Antibody Fv variants against a bacterial ArsR family transcriptional regulator

The target was a bacterial transcriptional regulator of the ArsR family, with this sequence: MEERRLDLVAELLRALGHPLRLKILDFLREEERCVCEIIPAVGAEQSVVSKHLAVLRQAGVLEARKEGLRVLYRIRDPAILDLYDLAQDFVARRLGELAELAVGFQKPPKE

The starting Fv, numbered sequentially along each chain, was: VH: QVQLQESGPGLVKPSETLSLTCTVSGFPVSEASWHWVRQAPGKGLEWLGVISRDGATDYNTPFTSRLTISVDTSKNQFSLKLSSVTAADTAVYYCARGLNYYLDHWGQGTLVTVSS VL: EIVLTQSPDFQSVTPKEKVTITCRASQSVNNYYHWYQQKPDQSPKLLIKHAWTLVSGIPSRFSGSGSGTDFTLTINSLEAEDAATYYCQQTYNKTRTFGQGTKLEIK

Predicted complex (target, then binder):
Amino acid sequence: MEERRLDLVAELLRALGHPLRLKILDFLREEERCVCEIIPAVGAEQSVVSKHLAVLRQAGVLEARKEGLRVLYRIRDPAILDLYDLAQDFVARRLGELAELAVGFQKPPKE
Amino acid sequence: QVQLQESGPGLVKPSETLSLTCTVSGFPVSEASWHWVRQAPGKGLEWLGVISRDGATDYNTPFTSRLTISVDTSKNQFSLKLSSVTAADTAVYYCARGLNYYLDHWGQGTLVTVSS
Amino acid sequence: EIVLTQSPDFQSVTPKEKVTITCRASQSVNNYYHWYQQKPDQSPKLLIKHAWTLVSGIPSRFSGSGSGTDFTLTINSLEAEDAATYYCQQTYNKTRTFGQGTKLEIK
Repeated sequence: MEERRLDLVAELLRALGHPLRLKILDFLREEERCVCEIIPAVGAEQSVVSKHLAVLRQAGVLEARKEGLRVLYRIRDPAILDLYDLAQDFVARRLGELAELAVGFQKPPKE
Repeated sequence: QVQLQESGPGLVKPSETLSLTCTVSGFPVSEASWHWVRQAPGKGLEWLGVISRDGATDYNTPFTSRLTISVDTSKNQFSLKLSSVTAADTAVYYCARGLNYYLDHWGQGTLVTVSS
Repeated sequence: EIVLTQSPDFQSVTPKEKVTITCRASQSVNNYYHWYQQKPDQSPKLLIKHAWTLVSGIPSRFSGSGSGTDFTLTINSLEAEDAATYYCQQTYNKTRTFGQGTKLEIK
């Protein structure tokens, strides 16, 4: 059903629509991490980070596993990082356009 | 554009240390993970290890005691040292860039022969 | 420790035909799974990332499918330049294992 599919896509985009959740994705980009590492990496209180981790897990962006007394998080499907990178490219191009109009700025740095 | 180039001695004596450097151009070495992969003549690809953006390293199990990967941000390079080499370490060695868990750019490879 | 087993090890194929290469992981790797092509005397080249996503610049005759433990690479209409060795790789755990490779040759 097309409306159900759109609702799921919107839910996913909504789950990504927060700066702290994007910071969590960046920290998990290379490997799984325990909550003990995520909290200092994103610079927020434990209860705040736990809430954001729950939002990402409920949306199917993250998965968690126990290792002894530690909880480890990883990105469930790494394709989500390509979506995030594309959004960053979009913002970078828009910022370059605005800078060019204002001061004749030619190019933002690319890879 | 991103380019990777391996460099180092092509011949290493048994029991010595194999040392290679990968020079990265067109991309900051601090912004990705960096991998070493080797291929013995006529054989398949063997993943050796990675150094992540935060400097953490992971090595393939057979190499944990012999392998060191490091980064030099001032030269935009990363390197491999493999100690106590034998003839079994003869291979083409590739460096590669890792982003989002895949290896999207590879060096051209350099043959290292371990022989007396 | 995750082992990837490719099938077949070698295949002699006719141009224009459909070719399927399989890779089986000893445990689930979700979509942490990629395909590489290596032509003789060349470096490996990434073809497909995250199980299904075709890399920009790679011909659309290549496709990937599967998830979890069983994955396939398909070439829908083989071209002569597709003669190469193909490797699957898992990146779900820290060992980043490659499969043993599948060599395709043109009849």

All structures and effects on binding described here were computational predictions, not measurements.

The first variant changed heavy asparagine 100 to tyrosine in CDR-H3. The asparagine had hydrogen-bonded to target Arg29, Asp82 and Asp85 and rested against Leu81. The bottom line was poorer predicted binding, and the starting design remained the parent sequence. The variant could not be placed reliably on the target. A bulky ring probably could not reproduce the hydrogen bonds of the small amide.

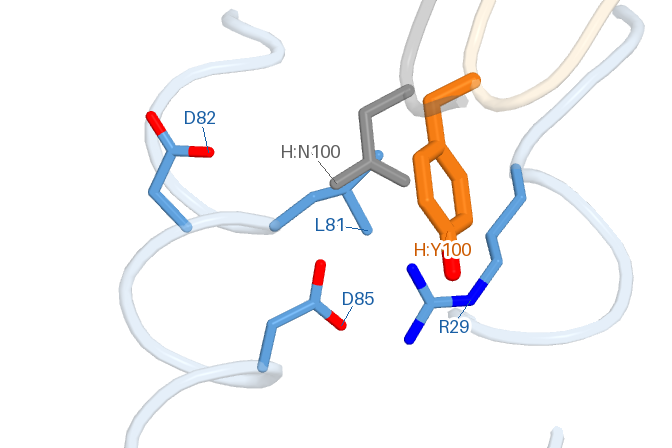
Heavy asparagine 100 to tyrosine, with the old side chain in gray, the new one in orange and target Arg29, Leu81, Asp82 and Asp85 in blue. Only one of the repeated predictions is pictured each time, with dashes for its possible hydrogen bonds; only those that persist from model to model count as bonds in the text.

Next came heavy phenylalanine 27 to glutamate, at a CDR-H1 position with no consistent target contact. The predicted affinity trailed that of the parent sequence, and the substitution was dropped. The binding geometry was uncertain, so contacts could not explain the result. The phenylalanine may have supported the fold of its loop.

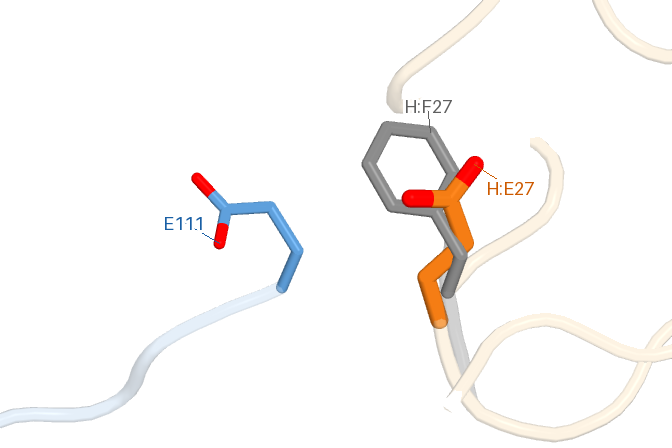
Heavy phenylalanine 27 to glutamate, overlaid on the parent's pose, with target Glu111.

In CDR-H2, heavy aspartate 58 was changed to arginine. The aspartate had sat near target Glu31, another negative charge. With this substitution, predicted binding went up sharply, and the variant became the parent sequence. Heavy Arg58 lay against target Glu31 in a salt bridge, so the gain likely came from turning repulsion into attraction. Nearby, heavy Ser33 met target Glu30, and heavy Arg53 hydrogen-bonded to the backbone of target Asp26. The gain came even though heavy Asn100 and Tyr102 lost their hydrogen bonds to target Asp82 and heavy Tyr101 lost contact with target Pro78.

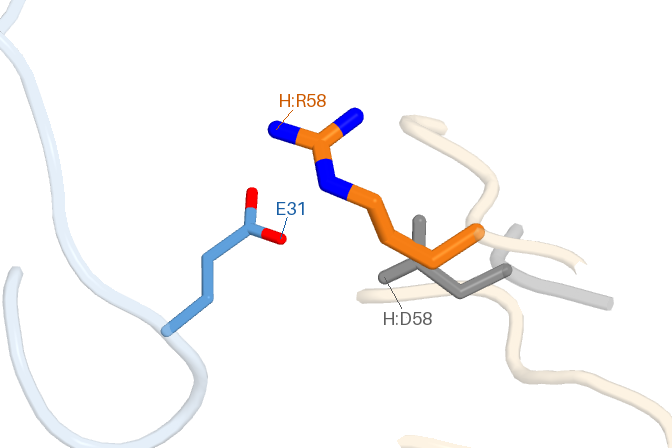
Heavy aspartate 58 to arginine, with target Glu31.

Light histidine 50 to methionine altered a CDR-L2 residue that had lain against target Pro78 and Ala79 and hydrogen-bonded to Asp82 and the Pro78 backbone. The modeled complex suggested much looser binding, so the parent sequence was kept. No dependable placement emerged. A flexible methionine presumably offered neither the flat face nor the polar atoms of the ring.

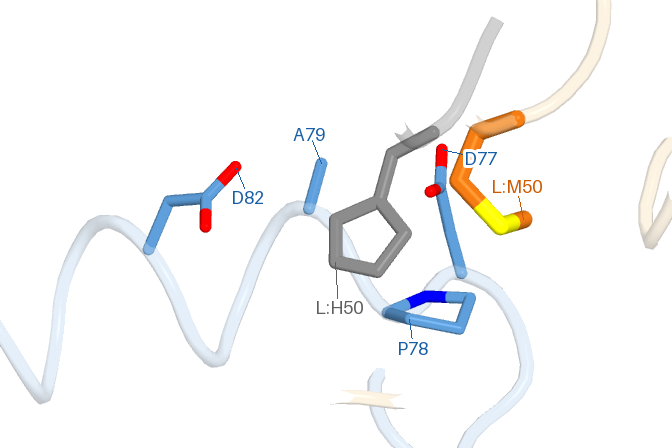
Light histidine 50 to methionine, with target Asp77, Pro78, Ala79 and Asp82.

Heavy leucine 103 to glycine removed a CDR-H3 side chain that had made no lasting contact with the target. Predicted affinity stood far below that of the parent sequence, and the variant was set aside. The glycine did not engage the target either, and a new hydrogen bond from light Thr53 to target Asp82 did not explain the loss. The leucine may have braced CDR-H3 from within, where glycine would leave a cavity and a looser backbone.

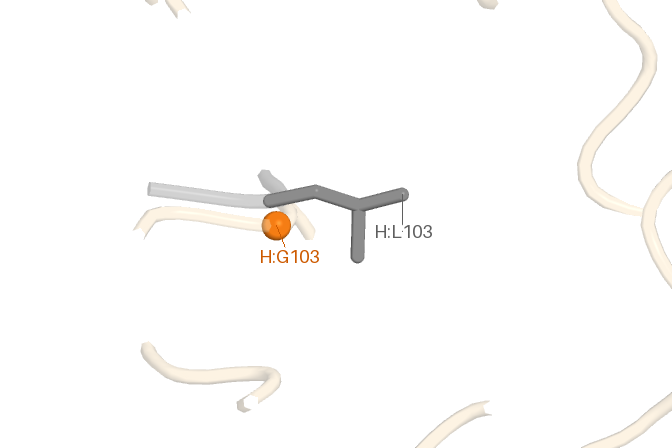
Heavy leucine 103 to glycine, with no target residue near enough to be drawn.

Heavy tyrosine 102 to phenylalanine took the hydroxyl from a CDR-H3 residue that had only grazed target Asp82. On balance, predicted binding was about the same, and the tyrosine was retained. The phenylalanine had no persistent target contact, and the hydroxyl appeared to contribute little in this background.

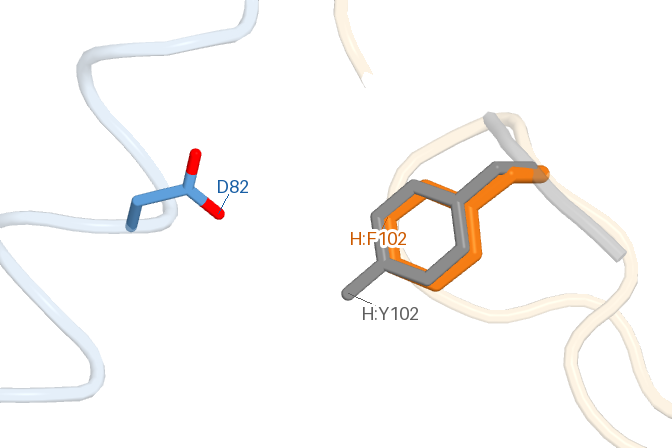
Heavy tyrosine 102 to phenylalanine, with target Asp82.

One variant combined heavy serine 33 to threonine, in CDR-H1, with light histidine 50 to phenylalanine. The serine had touched target Glu30, while the histidine had engaged target Pro78, Ala79 and Asp82. The computed affinity of the pair fell short of that of the parent sequence, and neither was kept. Heavy Thr33 still touched target Glu30, and light Phe50 covered the histidine's partners without hydrogen bonds. Light Tyr32 gained contact with target Arg74, but heavy Arg53 lost its bond to the target Asp26 backbone. Either substitution could have been responsible.

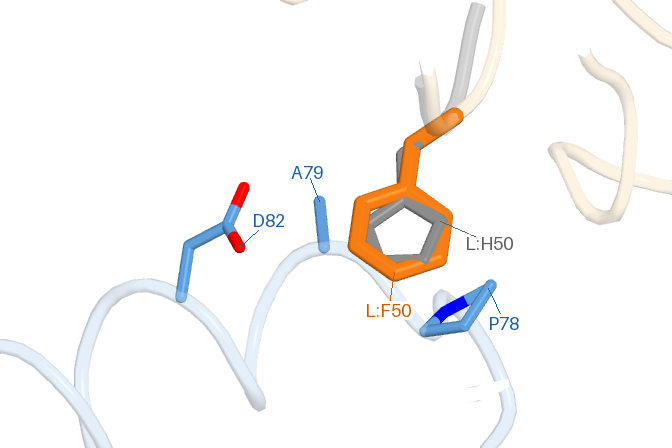
Light histidine 50 to phenylalanine, with target Pro78, Ala79 and Asp82.

In CDR-L3, light tyrosine 92 was changed to aspartate. The tyrosine had hydrogen-bonded to target Glu63 and leaned on Arg74, which it also held through its own backbone. Predicted binding went down, leaving the parent sequence unchanged. Light Asp92 kept the backbone bond and formed a salt bridge with target Arg74. That charge pair apparently did not repay the loss of the ring and of the bond to target Glu63.

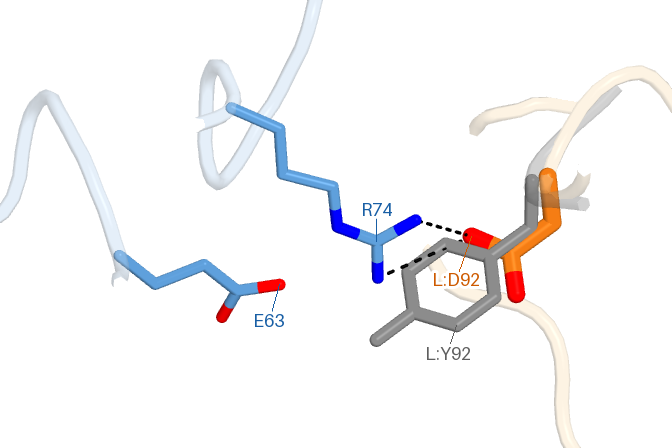
Light tyrosine 92 to aspartate, with target Glu63 and Arg74.

Heavy asparagine 100 to glutamate replaced an amide that, in this parent, hydrogen-bonded to target Arg29 and Asp85 and touched Leu81. Modeling suggested much weaker binding, and the asparagine stayed. The variant had no trustworthy bound geometry. The longer side chain probably fitted poorly, as tyrosine may have, and also brought a negative charge toward target Asp82 and Asp85.

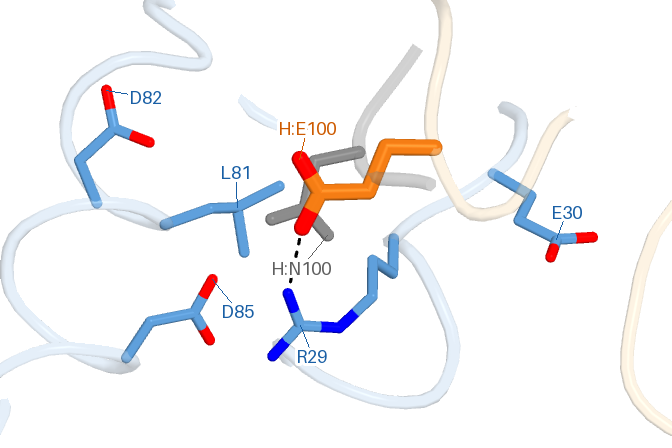
Heavy asparagine 100 to glutamate, with target Arg29, Glu30, Leu81, Asp82 and Asp85.

Heavy tyrosine 101 to tryptophan altered the neighboring CDR-H3 residue. The tyrosine had hydrogen-bonded to the backbone of target Leu28 and Glu31 and nestled against Arg29, Glu30, Glu31 and Leu81. Predicted affinity stood below that of the parent sequence, which was retained. The tryptophan still contacted target Arg29 through Glu31, but bonded to the Arg29 backbone instead and no longer reached Leu81. Heavy Arg53 also lost its bond to target Asp26. The site seemed suited to the shape and hydroxyl position of tyrosine.

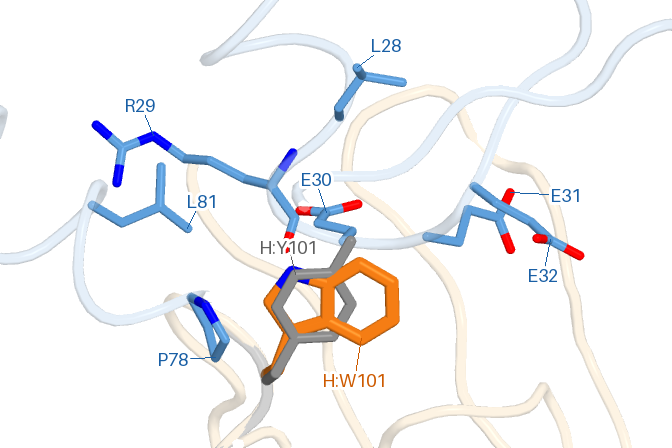
Heavy tyrosine 101 to tryptophan, with target Leu28 through Glu32, Pro78 and Leu81.

Heavy serine 52 to tyrosine and heavy arginine 53 to glutamine were made together in CDR-H2. Both old residues had touched and hydrogen-bonded to target Glu30, and the arginine had added a salt bridge to it and a bond to the target Asp26 backbone. The net result was poorer predicted binding, and both were dropped. Heavy Tyr52 touched target Glu30 and hydrogen-bonded to Glu31, and the heavy Asn100 backbone gained a bond to target Glu30, but heavy Gln53 made no stable contact. The lost salt bridge was a plausible cause, though the substitutions were not separated.

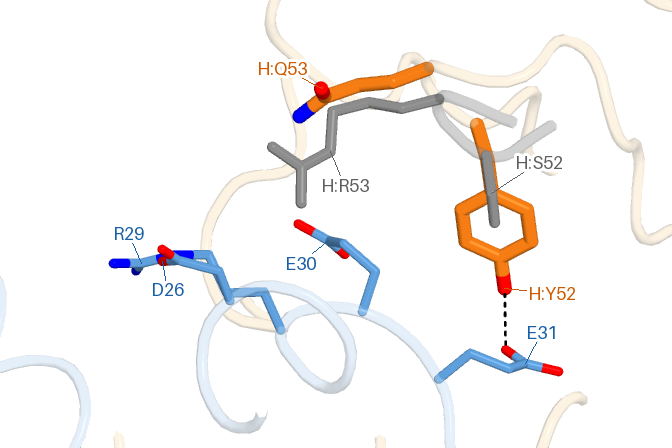
Heavy serine 52 to tyrosine and heavy arginine 53 to glutamine, with target Asp26, Arg29, Glu30 and Glu31.

Heavy serine 52 to leucine replaced the same serine, which had sat against target Glu30 and hydrogen-bonded to it. The predicted affinity exceeded that of the parent sequence, and the leucine was carried forward. It lay across target Glu30 and Glu31, while heavy Tyr101 gained contact with target Leu28 and light Arg96 formed a salt bridge with target Glu31. Covering the nonpolar stems of the glutamates, together with these neighboring gains, probably outweighed the lost hydrogen bond.

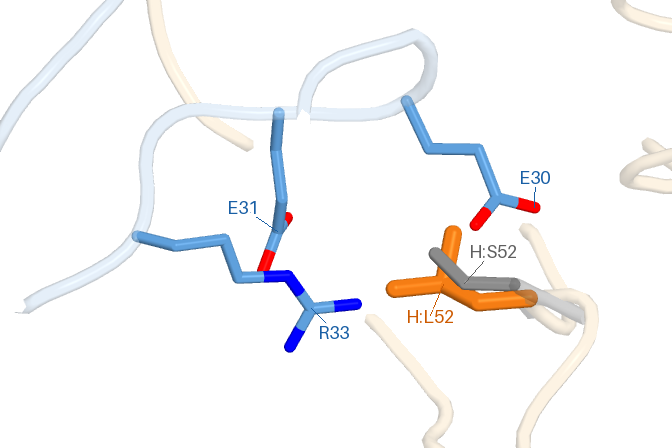
Heavy serine 52 to leucine, with target Glu30, Glu31 and Arg33.

Heavy tyrosine 101 to tryptophan was then paired with light tyrosine 32 to aspartate, in CDR-L1. The heavy tyrosine had contacted target Leu28 through Glu31 and Leu81, and the light tyrosine had touched target Pro78 and hydrogen-bonded to the Ile75 backbone. Predicted binding went down steeply, and neither was kept. The complex could not be modeled with confidence. The drop was larger than with tryptophan alone in the earlier parent, which suggested an added cost from trading the light chain ring for an acid.

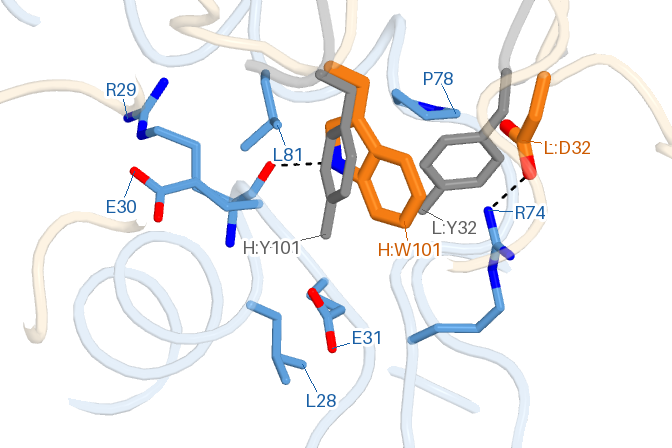
Heavy tyrosine 101 to tryptophan and light tyrosine 32 to aspartate, with target Leu28 through Glu31, Arg74, Pro78 and Leu81.

Another variant joined heavy leucine 52 to isoleucine with light tyrosine 92 to glycine. The leucine had covered target Glu30 and Glu31, and the tyrosine had held target Arg74 by packing and a backbone hydrogen bond. The modeled complex suggested looser binding, so the parent sequence stood. The isoleucine reached only target Glu30, and the glycine kept only the backbone bond. Light Tyr32 picked up target Arg74, but heavy Tyr101 left target Leu28 and light His50 lost its bond to target Asp82. Reduced packing at either substituted site may have mattered.

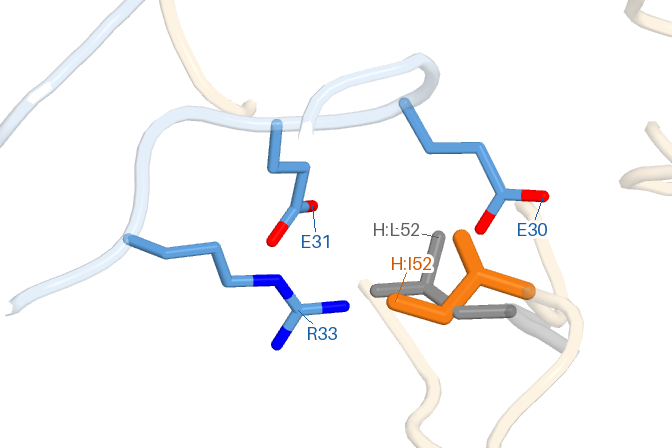
Heavy leucine 52 to isoleucine, with target Glu30, Glu31 and Arg33.

Heavy arginine 53 to asparagine replaced the residue that had bonded to the target Asp26 backbone and held Glu30 by packing, a backbone hydrogen bond and a salt bridge. Predicted affinity stood below that of the parent sequence, and the arginine was kept. The asparagine merely rested against target Glu30. Heavy Ser33 gained a hydrogen bond to that glutamate, but heavy Leu52 lost contact with it, as did heavy Tyr101 with target Leu28. This position likely needed length and positive charge, consistent with the glutamine variant.

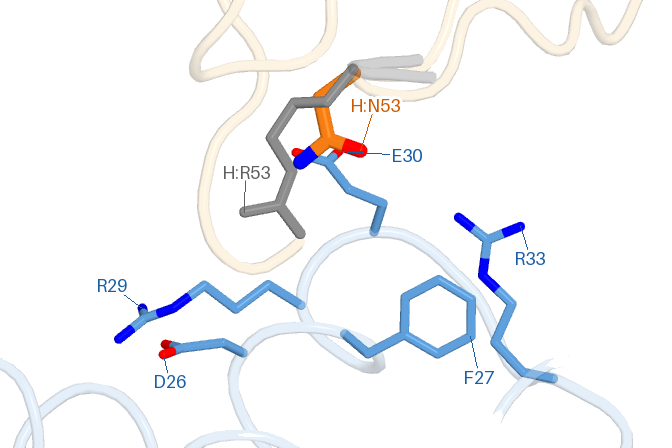
Heavy arginine 53 to asparagine, with target Asp26, Phe27, Arg29, Glu30 and Arg33.

Light histidine 50 to tyrosine was combined with light asparagine 93 to serine, in CDR-L3. The histidine had touched target Pro78 and Ala79 and hydrogen-bonded to Asp82 and the Pro78 backbone, whereas the asparagine had no regular contact. The bottom line was improved predicted binding, and both were carried forward. Light Tyr50 lay over target Pro78, Ala79 and Asp82 without those hydrogen bonds, light Ser93 did not engage the target, and light Tyr32 gained contact with target Arg74. The larger ring may have fitted better, but neither substitution was tested alone, and phenylalanine had made similar contacts in a pair that fared worse.

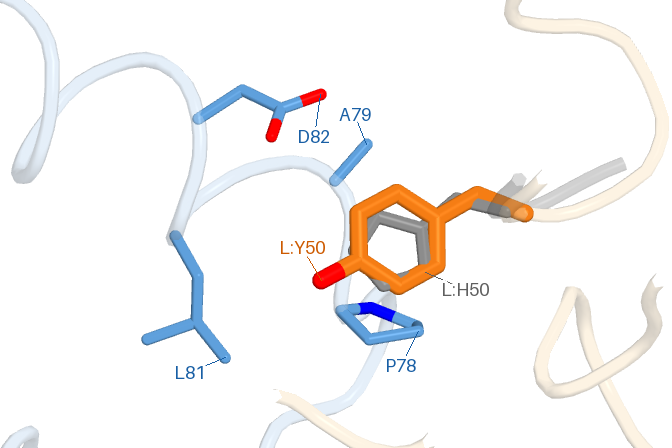
Light histidine 50 to tyrosine, with target Pro78, Ala79, Leu81 and Asp82.

That variant was the best overall, carrying heavy Leu52 and Arg58 and light Tyr50 and Ser93. It was predicted to bind far better than the starting design, with a confidently modeled interface. Its sequence was: VH: QVQLQESGPGLVKPSETLSLTCTVSGFPVSEASWHWVRQAPGKGLEWLGVILRDGATRYNTPFTSRLTISVDTSKNQFSLKLSSVTAADTAVYYCARGLNYYLDHWGQGTLVTVSS VL: EIVLTQSPDFQSVTPKEKVTITCRASQSVNNYYHWYQQKPDQSPKLLIKYAWTLVSGIPSRFSGSGSGTDFTLTINSLEAEDAATYYCQQTYSKTRTFGQGTKLEIK

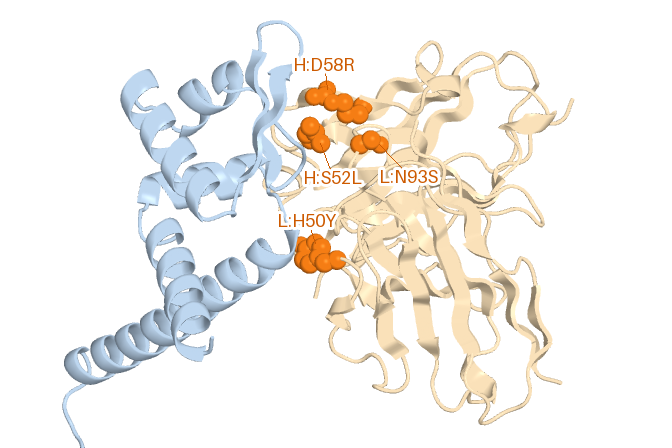
The whole final complex, with the target in pale blue, the binder in pale orange and side chains that differ from the start as orange spheres.

Overall, the predictions favored positive charge around target Glu30 and Glu31, supplied by heavy Arg53, heavy Arg58 and light Arg96, with a leucine at heavy 52 covering both glutamates. In CDR-H3 they favored a small neutral amide at heavy 100, bridging target Arg29 and Asp85, and a tyrosine at heavy 101 bonding to the target backbone. Along target Arg74 to Asp82, the best design placed tyrosines at light 32, 50 and 92, although the evidence for those at 32 and 50 came from paired substitutions. Salt bridges from heavy Asp54 to target Arg33 and from light Lys49 to target Asp82 were present but untested, as were the hydrogen bonds of light Asn30 and Asn31.

The predictions disfavored acids at heavy 58 and 100, larger side chains at heavy 100 and 101, neutral amides at heavy 53, and loss of the contacting light chain rings, even in exchange for a salt bridge. They also favored keeping hydrophobic heavy Phe27 and Leu103, which made no steady contact but may have held the binding loops in shape.